Designing an antibody Fv against human PPT2

The starting antibody covers a patch of helices and loops on human lysosomal thioesterase PPT2, where exposed aromatic rings and a proline lie among charged side chains.

Target sequence: SYKPVIVVHGLFDSSYSFRHLLEYINETHPGTVVTVLDLFDGRESLRPLWEQVQGFREAVVPIMAKAPQGVHLICYSQGGLVCRALLSVMDDHNVDSFISLSSPQMGQYGDTDYLKWLFPTSMRSNLYRICYSPWGQEFSICNYWHDPHHDDLYLNASSFLALINGERDHPNATVWRKNFLRVGHLVLIGGPDDGVITPWQSSFFGFYDANETVLEMEEQLVYLRDSFGLKTLLARGAIVRCPMAGISHTAWHSNRTLYETCIEPWLS

Starting Fv: VH: QVQLVQSGAEVKKPGSSVKVSCKASGGTFTDYAISWVRQAPGQGLEYLGYIIPIFGTAKYNEKFKGRVTITADKSTSTAYMELSSLRSEDTAVYYCARGPGFSDFWEGYFDYWGQGTMVTVSS VL: DVVMTQSPLSLPVTLGQPASISCRSSQSLVYRDGNTYLYWFQQRPGQSPRRLIYKVSNRDSGVPDRFSGSGSGTDFTLKISRVEAEDVGVYYCMQGTHWPYTFGQGTKLEIK

Predicted starting complex, target first:
């Protein structure tokens, strides 16, 4: 029998968005118990990410308890950050595959579809003024906003991303790294035609330097210092990179080829 | 030269709702947060919540237990505060005020206030 | 919620004399970015509040230089070096560091 699968959705999203993914899993892994967590839907996805992490933690505990052989996580977009924090704060998680589906793992520096819809002019060069204030940090978008031209503000003001990346000192950082390293596989999925995650390489732990040149995962300070375990996982052969072109941000969970290539092999 | 102009005074029965408007002019409406504060007769100031129009969502003081709804309409540069299930202790002057924003706006915390809207709740 | 405690609550002052208003918070108002989000407002009779001081000690443009703010951590002071007739009103401190944001009870300044 197959390990249970837990699905965590993204910003302004809900469990319904994953109906095609559920169909694919049922076809290839019949009998798999799949739970799409129905928490922080729609506007509730703007709540602070630590609040979301606590709520999702409470939901996953009974599922993991019923499956001592382990579970898999499929975490989409903003949900991938929630899941990474979950794996850091839970000393008793039993996650085998953590599948990160086009998630802004190193942050976001781009106009989202929601911002473009609300404000037709680009706001990315100015959003730091709101996001790195106490008011802004009460909203999830600002918890992972990463302006490469104001890195000092990011490092000081980020209440979430700078902490889970080990970019700012935290008394729990060593414990968080230990917990995250319990994962069996880290499966990174994303691609250049996503259109929302900016840079798209954030899904693979790449990000901009001060000149907006993308540095890949192995060039990032958090990797080189092994701040939360990426270097260790790579050395174990536990990191899987599955880039795929031609997929827009809203299509990752409804593309059969993507599922068969990047997700299906990891649902043992 | 930001101005915040609020809707007129209202008299309401207990259990009903009130919706107060706050129209902004001068400057860019979406550049800053809009806060709502109230003042009961002869009393101090109490914070209700704020909206950040760029995100289209608001944060509320839990004291009001889901009775307050704050929205914004960027096409008319107007913020709204709706308070439902009114009680006599909700009788107060309700103010909107400018919050933090994009420019050098860390200094923009409550630098402009509306004229206030008296809401009277009586049976 | 962070409690903001002002003293005195009533402050009769002779014209031309100094006035001092204390504001104490139940928690530090220093935010992780190093800023202290402490504000002072004046509410003249029949008017909306007007900001005087932002982030402890920064005077708004148009606010007379006889007004000054000082303090750190949990203890803050608004001073008026020479009280004038137009200074009559209620003065509030407010913190913007911890949600929900909270005000002091107010200090009513009156001319003797």
């Amino acid at each position: 029998s197959y390990k249970p699968v837990i699905v965590v959705h993204g910003l302004f999203d809900s469990s319904y968005s994953f109906r095609h993914l559920l169909e694919y899993i049922n076809e290839t892994h019949p009998g798999t118990v799949v739970t799409v967590l129905d928490l922080f839907d729609g506007r509730e996805s703007l709540r602070p990410l630590w609040e979301q992490v606590q709520g999702f933690r409470e939901a996953v505990v009974p599922i993991m308890a019923k499956a001592p052989q382990g579970v898999h996580l499929i975490c989409y977009s903003q949900g991938g950050l929630v899941c990474r924090a979950l794996l850091s704060v839970m000393d008793d998680h039993n996650v085998d595959s953590f599948i990160s589906l086009s998630s802004p793992q190193m942050g976001q520096y781009g106009d989202t579809d929601y911002l473009k819809w609300l404000f037709p002019t680009s706001m990315r060069s100015n959003l730091y003024r709101i996001c790195y204030s106490p008011w802004g940090q009460e909203f999830s978008i600002c918890n992972y906003w990463h302006d490469p031209h104001h890195d000092d503000l990011y490092l000081n003001a980020s209440s979430f991303l700078a902490l889970i990346n080990g970019e700012r000192d935290h008394p729990n950082a060593t414990v968080w790294r230990k917990n995250f390293l319990r994962v069996g596989h880290l499966v990174l999925i994303g691609g250049p035609d996503d259109g929302v995650i900016t840079p798209w390489q954030s899904s693979f732990f790449g990000f901009y330097d001060a000149n907006e040149t993308v540095l890949e995962m192995e060039e990032q300070l958090v990797y080189l210092r092994d701040s939360f375990g990426l270097k260790t996982l790579l050395a174990r052969g536990a990191i899987v990179r599955c880039p795929m072109a031609g997929i827009s941000h809203t299509a990752w969970h409804s593309n059969r080829t993507l599922y068969e290539t990047c997700i299906e092999p990891w649902l043992s | 030269q930001v101005q915040l102009v609020q809707s007129g005074a209202e008299v309401k029965k207990p259990g009903s709702s009130v919706k107060v408007s706050c129209k902004a002019s001068g400057g860019t409406f979406t550049d800053y947060a809009i806060s709502w504060v109230r003042q009961a007769p002869g009393q101090g100031l109490e914070y209700l919540g704020y909206i950040i129009p760029i995100f289209g969502t608001a944060k509320y003081n839990e004291k009001f237990k889901g009775r307050v709804t704050i929205t914004a309409d960027k096409s008319t540069s107007t913020a709204y505060m709706e308070l439902s299930s009114l009680r006599s202790e909700d009788t107060a002057v309700y103010y909107c005020a400018r919050g933090p924003g994009f420019s050098d706006f860390w200094e923009g915390y409550f630098d402009y206030w509306g004229q206030g809207t008296m809401v009277t709740v009586s049976s | 919620d962070v409690v903001m405690t002002q003293s005195p609550l009533s402050l009769p002052v002779t014209l031309g004399q100094p006035a001092s208003i204390s504001c104490r918070s139940s928690q530090s108002l220093v935010y992780r970015d190093g800023n202290t989000y402490l504000y002072w407002f004046q509410q003249r009779p029949g008017q909306s509040p007007r900001r005087l001081i932002y982030k402890v000690s920064n005077r708004d443009s148009g606010v007379p230089d006889r007004f000054s703010g000082s303090g750190s951590g949990t203890d803050f002071t608004l001073k008026i070096s020479r009280v004038e007739a137009e200074d009559v009103g209620v003065y509030y401190c407010m913190q913007g560091t911890h949600w929900p944001y909270t005000f002091g009870q107010g200090t009513k300044l009156e001319i003797k």

Binder residues carry the prefix HC (heavy chain) or LC (light chain), and residues without a prefix belong to PPT2. Numbering is sequential along each chain. At the outset, the HC loops cover R129, S133, W135, E138 and F139, while LC CDR1 meets S133, P134, N156 and A157.

Each mutant is built from, and compared with, the baseline, meaning the best design so far. All structures and shifts in binding come from computation, not experiment.

1. What does HC T30S + HC T57I + LC W99R do to the starting design? Result: predicted binding is much stronger. None of the three old residues has a steady contact. Now HC I57, in CDR2, lays its nonpolar side chain against L46 and F139, and LC R99, in CDR3, forms a salt bridge with E138. HC S30 stays free. The pose also shifts, with HC Y50 gaining a hydrogen bond to E138 and HC F102 reaching W135. The new hydrophobic contact and charge pair probably both help, though neither is isolated. This mutant becomes the baseline.

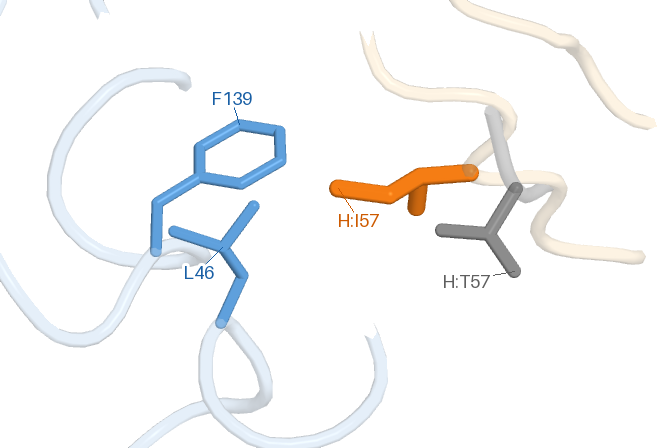
HC T57I near L46 and F139, with the old binder laid onto the new pose, the old side chain gray, the new one orange and target residues blue. Here and below, any dashes link polar atoms that lie close in one sampled model; a bond that most other predictions lack is treated as absent in the text.

2. How does HC F105Y + LC D33N + LC G34A fare? Result: predicted binding is about the same. In LC CDR1, a glancing aspartate becomes an asparagine, whose amide hydrogen-bonds to the backbone of Y132. The other two positions have no lasting contact before or after. Elsewhere, gains such as a salt bridge from HC D104 to R129 may be offset by losses, including the bond from HC Y50 to E138. The baseline stands.

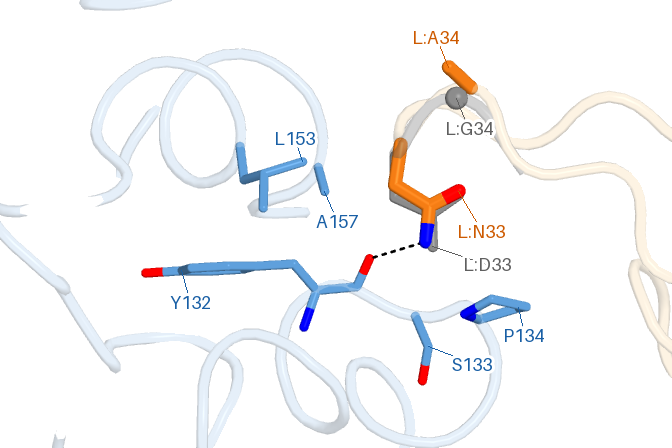
LC D33N + LC G34A, with target residues Y132, S133, P134, L153 and A157.

3. What follows from HC I57T + LC K55E + LC R99W? Result: this mutant is expected to be a much weaker binder. The smaller, more polar HC T57 gives up the packing against L46 and F139, and neutral LC W99 cannot form a salt bridge with E138. HC K59 picks up that bridge, but HC Y50 loses its hold on W135 and E138. LC position 55, in CDR2, engages nothing with either charge, so the two reversions are the likelier cause. Nothing is kept.

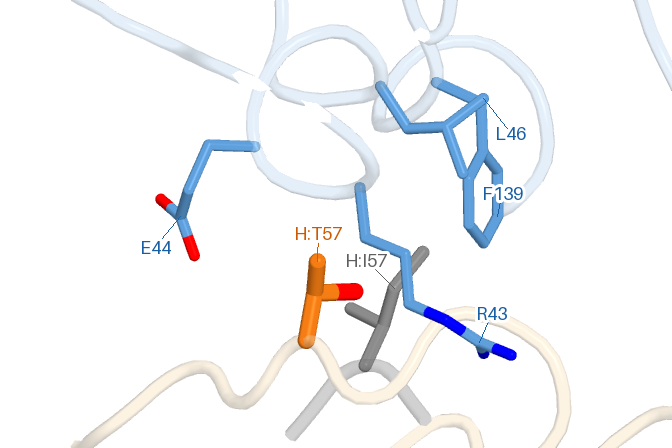
HC I57T, with target residues R43, E44, L46 and F139.

4. And HC G56D + HC I57T + LC R99W? Result: predicted binding is again much weaker. HC D56 forms a salt bridge with R43, which the glycine only grazes. However, the packing of HC I57 and the salt bridge of LC R99 disappear as before. Two large losses sharing these reversions suggest that at least one of those residues matters greatly. The baseline is unchanged.

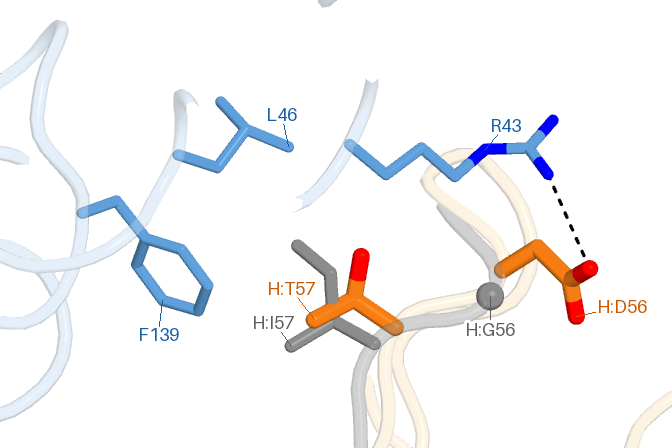
HC G56D + HC I57T, with target residues R43, L46 and F139.

5. What is the effect of HC I54M + HC S103T? Result: there is little change in predicted binding. HC position 54, previously free, hydrogen-bonds to R43 through its backbone, an interaction that does not require a methionine side chain. In CDR3, HC T103 has one more methyl group than serine and settles against T121. These added contacts bring no clear benefit, and the baseline stays.

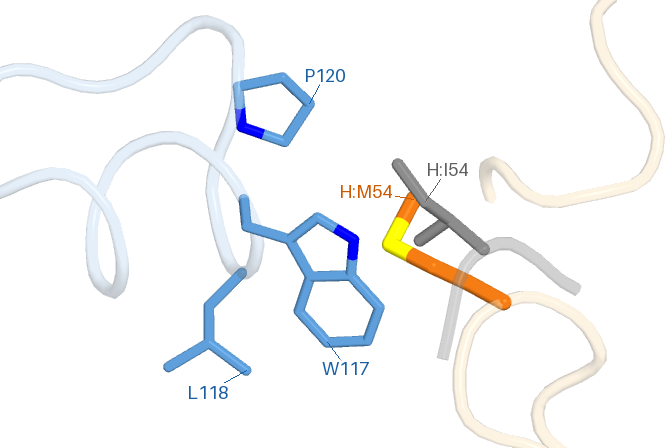
HC I54M, with target residues W117, L118 and P120.

6. How does HC D31Y + HC Y50W + HC I54M + LC G96A compare? Result: it is expected to be a stronger binder. In CDR1, HC Y31 rests on P120, which the aspartate does not engage. HC W50 trades the tyrosine's hydrogen bond to E138 for a broader ring spanning W135 and F139. HC M54 contacts R43 and W117, while LC position 96 still only brushes P134. Nearby, HC K59 pairs with E138 and LC R99 bonds to the backbone of P134. Wider nonpolar coverage may explain the gain, but no single substitution can claim it. All four enter the baseline.

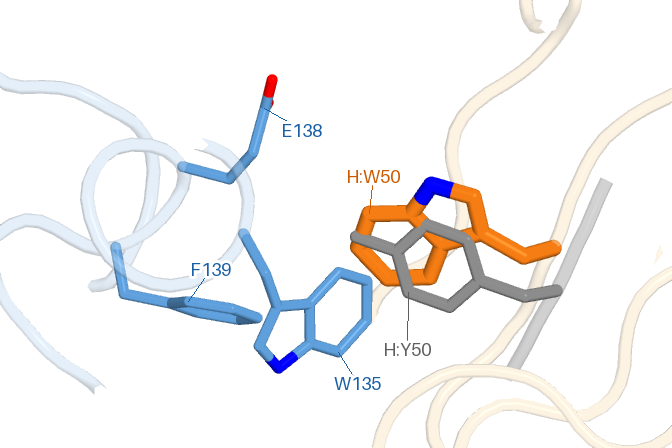
HC Y50W, with target residues W135, E138 and F139.

7. What happens with HC G108Y + LC G34A? Result: predicted binding holds roughly level. Neither the glycines, in HC CDR3 and LC CDR1, nor their replacements keep contact with PPT2. Some contacts shift elsewhere, but the added bulk apparently finds nothing to cover. Neither substitution is retained.

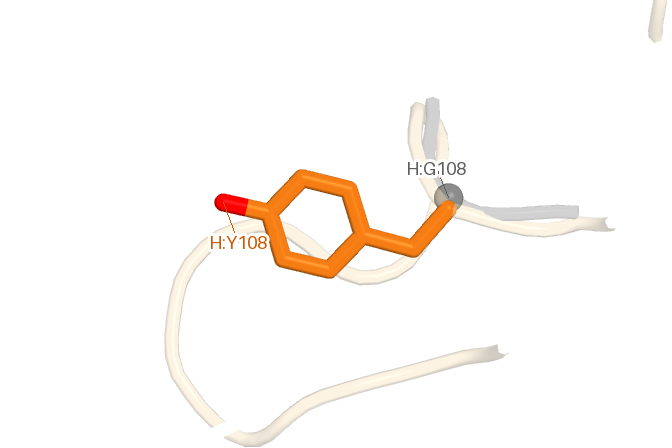
HC G108Y, with no target residue close enough to draw.

8. What does HC P100D do alone? Result: predicted binding is much weaker. The CDR3 proline lies against W135 in the baseline. The mutant cannot be placed reliably on the target, so its contacts are unknown. Plausibly, aspartate removes a nonpolar contact, puts a charge beside an aromatic ring and loosens a loop that proline restrains. The proline stays.

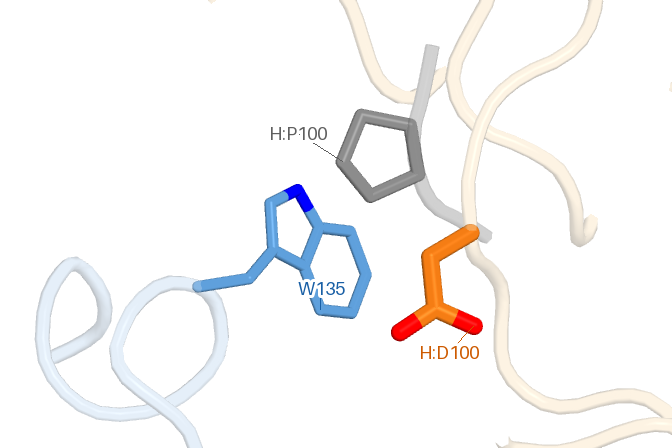
HC P100D, with target residue W135.

9. Where does HC Y31D + HC I57Y + HC F105Y lead? Result: the mutant is expected to bind about as well as the baseline. HC Y57 spreads over L46, R47 and F139 and hydrogen-bonds to the backbone of E138, whereas isoleucine here contacts only L46. HC D31 largely lets go of P120, and HC Y105 remains free. A gain and a loss may cancel, or both may be small. The baseline remains.

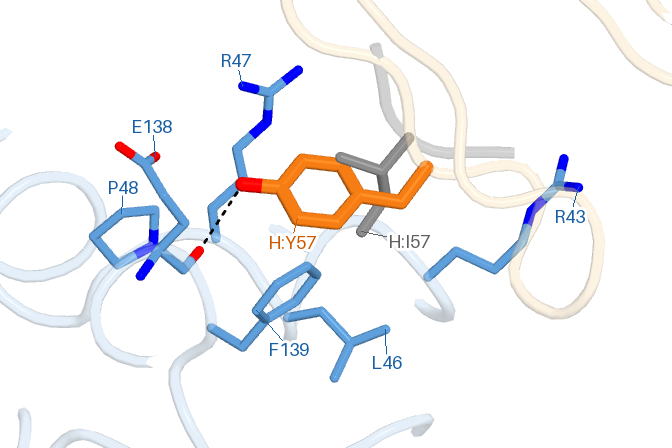
HC I57Y, with target residues R43, L46, R47, P48, E138 and F139.

10. What comes of HC S103T + HC F105Y? Result: predicted binding is essentially unchanged. HC T103 skims T121, S122 and I130 in place of the serine's firmer contact with T121. Its CDR3 neighbours gain contacts, HC D104 with S122 and HC W106 with S133, while LC R99 loses its bond to P134. HC position 105 again has no steady partner. This mutant is set aside.

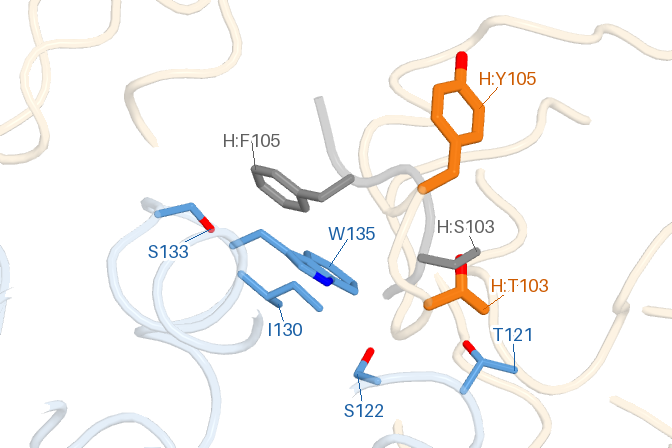
HC S103T + HC F105Y, with target residues T121, S122, I130, S133 and W135.

11. How about HC K59R + HC F105D? Result: predicted binding barely moves. In CDR2, HC R59 preserves the lysine's salt bridges with E51 and E138 but comes near the positively charged R47. HC position 105 seems to tolerate an acid as well as a ring, consistent with its lack of contact. The baseline holds.

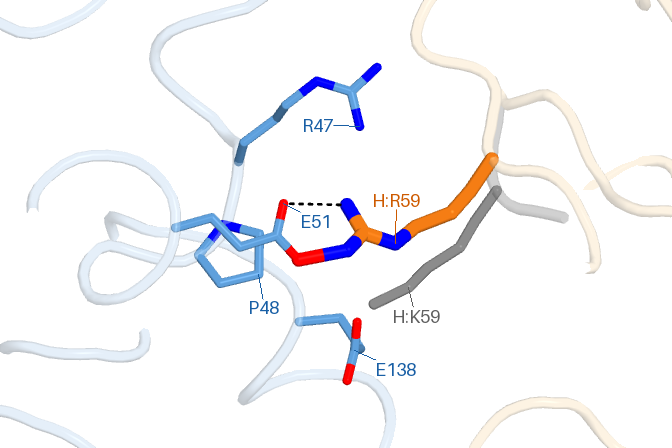
HC K59R, with target residues R47, P48, E51 and E138.

12. What does the pairing HC K59R + HC S103T give? Result: it is expected to be a slightly stronger binder. HC R59 loses the lysine's salt bridges and sits near R47, while HC T103 eases away from T121. Meanwhile, HC D104 hydrogen-bonds to S122, HC W106 meets S133, and HC K74 is no longer close to the like-charged R43. The contacts do not clearly explain the small gain, and neither substitution improves on the baseline in its earlier combinations. Both are carried forward.

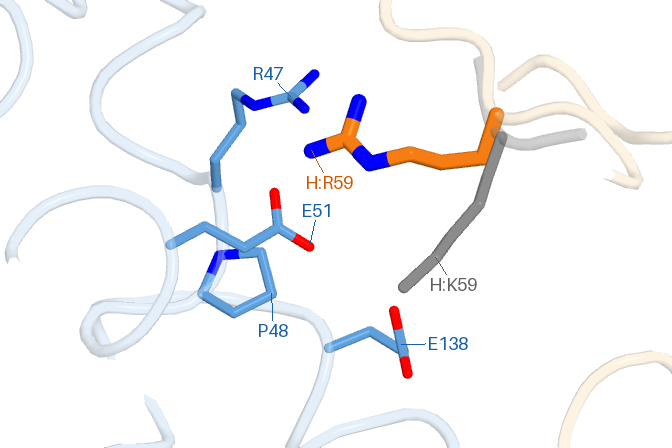
HC K59R, shown beside R47, P48, E51 and E138 of the target.

13. How does HC W50M behave? Result: predicted binding is about equal. Methionine keeps the contact with W135 but not F139, and other HC residues pick up contacts at L118, P120 and T121. A flexible nonpolar side chain therefore seems sufficient here. The baseline keeps tryptophan.

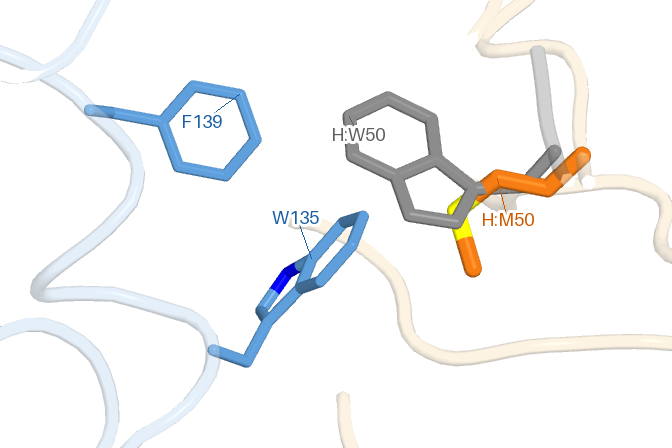
HC W50M, with target residues W135 and F139.

14. What is the effect of HC W106F? Result: predicted binding is weaker. The smaller CDR3 ring still meets I130, S133 and W135 but no longer reaches R129. The loop also loses hydrogen bonds from HC G101 to W135 and from HC D104 to S122. Tryptophan probably both fills the site and helps position the loop, and it is retained.

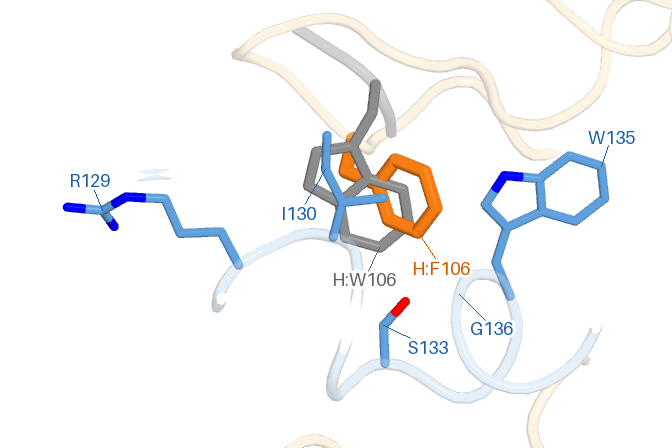
HC W106F, with target residues R129, I130, S133, W135 and G136.

The best design overall is mutant 12, which has a confidently modelled interface and is expected to be a much stronger binder than the start. It carries HC T30S + D31Y + Y50W + I54M + T57I + K59R + S103T on one chain and LC G96A + W99R on the other.

Final Fv: VH: QVQLVQSGAEVKKPGSSVKVSCKASGGTFSYYAISWVRQAPGQGLEYLGWIIPMFGIARYNEKFKGRVTITADKSTSTAYMELSSLRSEDTAVYYCARGPGFTDFWEGYFDYWGQGTMVTVSS VL: DVVMTQSPLSLPVTLGQPASISCRSSQSLVYRDGNTYLYWFQQRPGQSPRRLIYKVSNRDSGVPDRFSGSGSGTDFTLKISRVEAEDVGVYYCMQATHRPYTFGQGTKLEIK

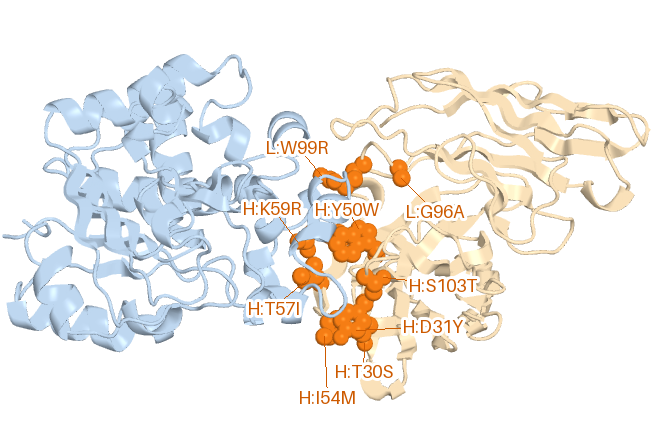
The whole final complex, with PPT2 pale blue, the binder pale orange and side chains that differ from the start as orange spheres.

What does PPT2 want from a binder? The predictions favor nonpolar coverage of W135 and F139, supplied by HC W50, HC I52, HC P100, HC F102 and HC W106. Single substitutions support keeping proline at HC 100 and tryptophan at HC 106, whereas HC 50 also accepts methionine. Beside this core, they favor a sizeable hydrophobic residue at HC 57 against L46 (isoleucine, or perhaps tyrosine), together with arginine at LC 99 facing E138. They give little reason to vary HC 105, HC 108 or LC 34, which lack target partners. For predicted binding, the changes to avoid are aspartate at HC 100, a smaller ring at HC 106, and the joint loss of HC I57 and LC R99.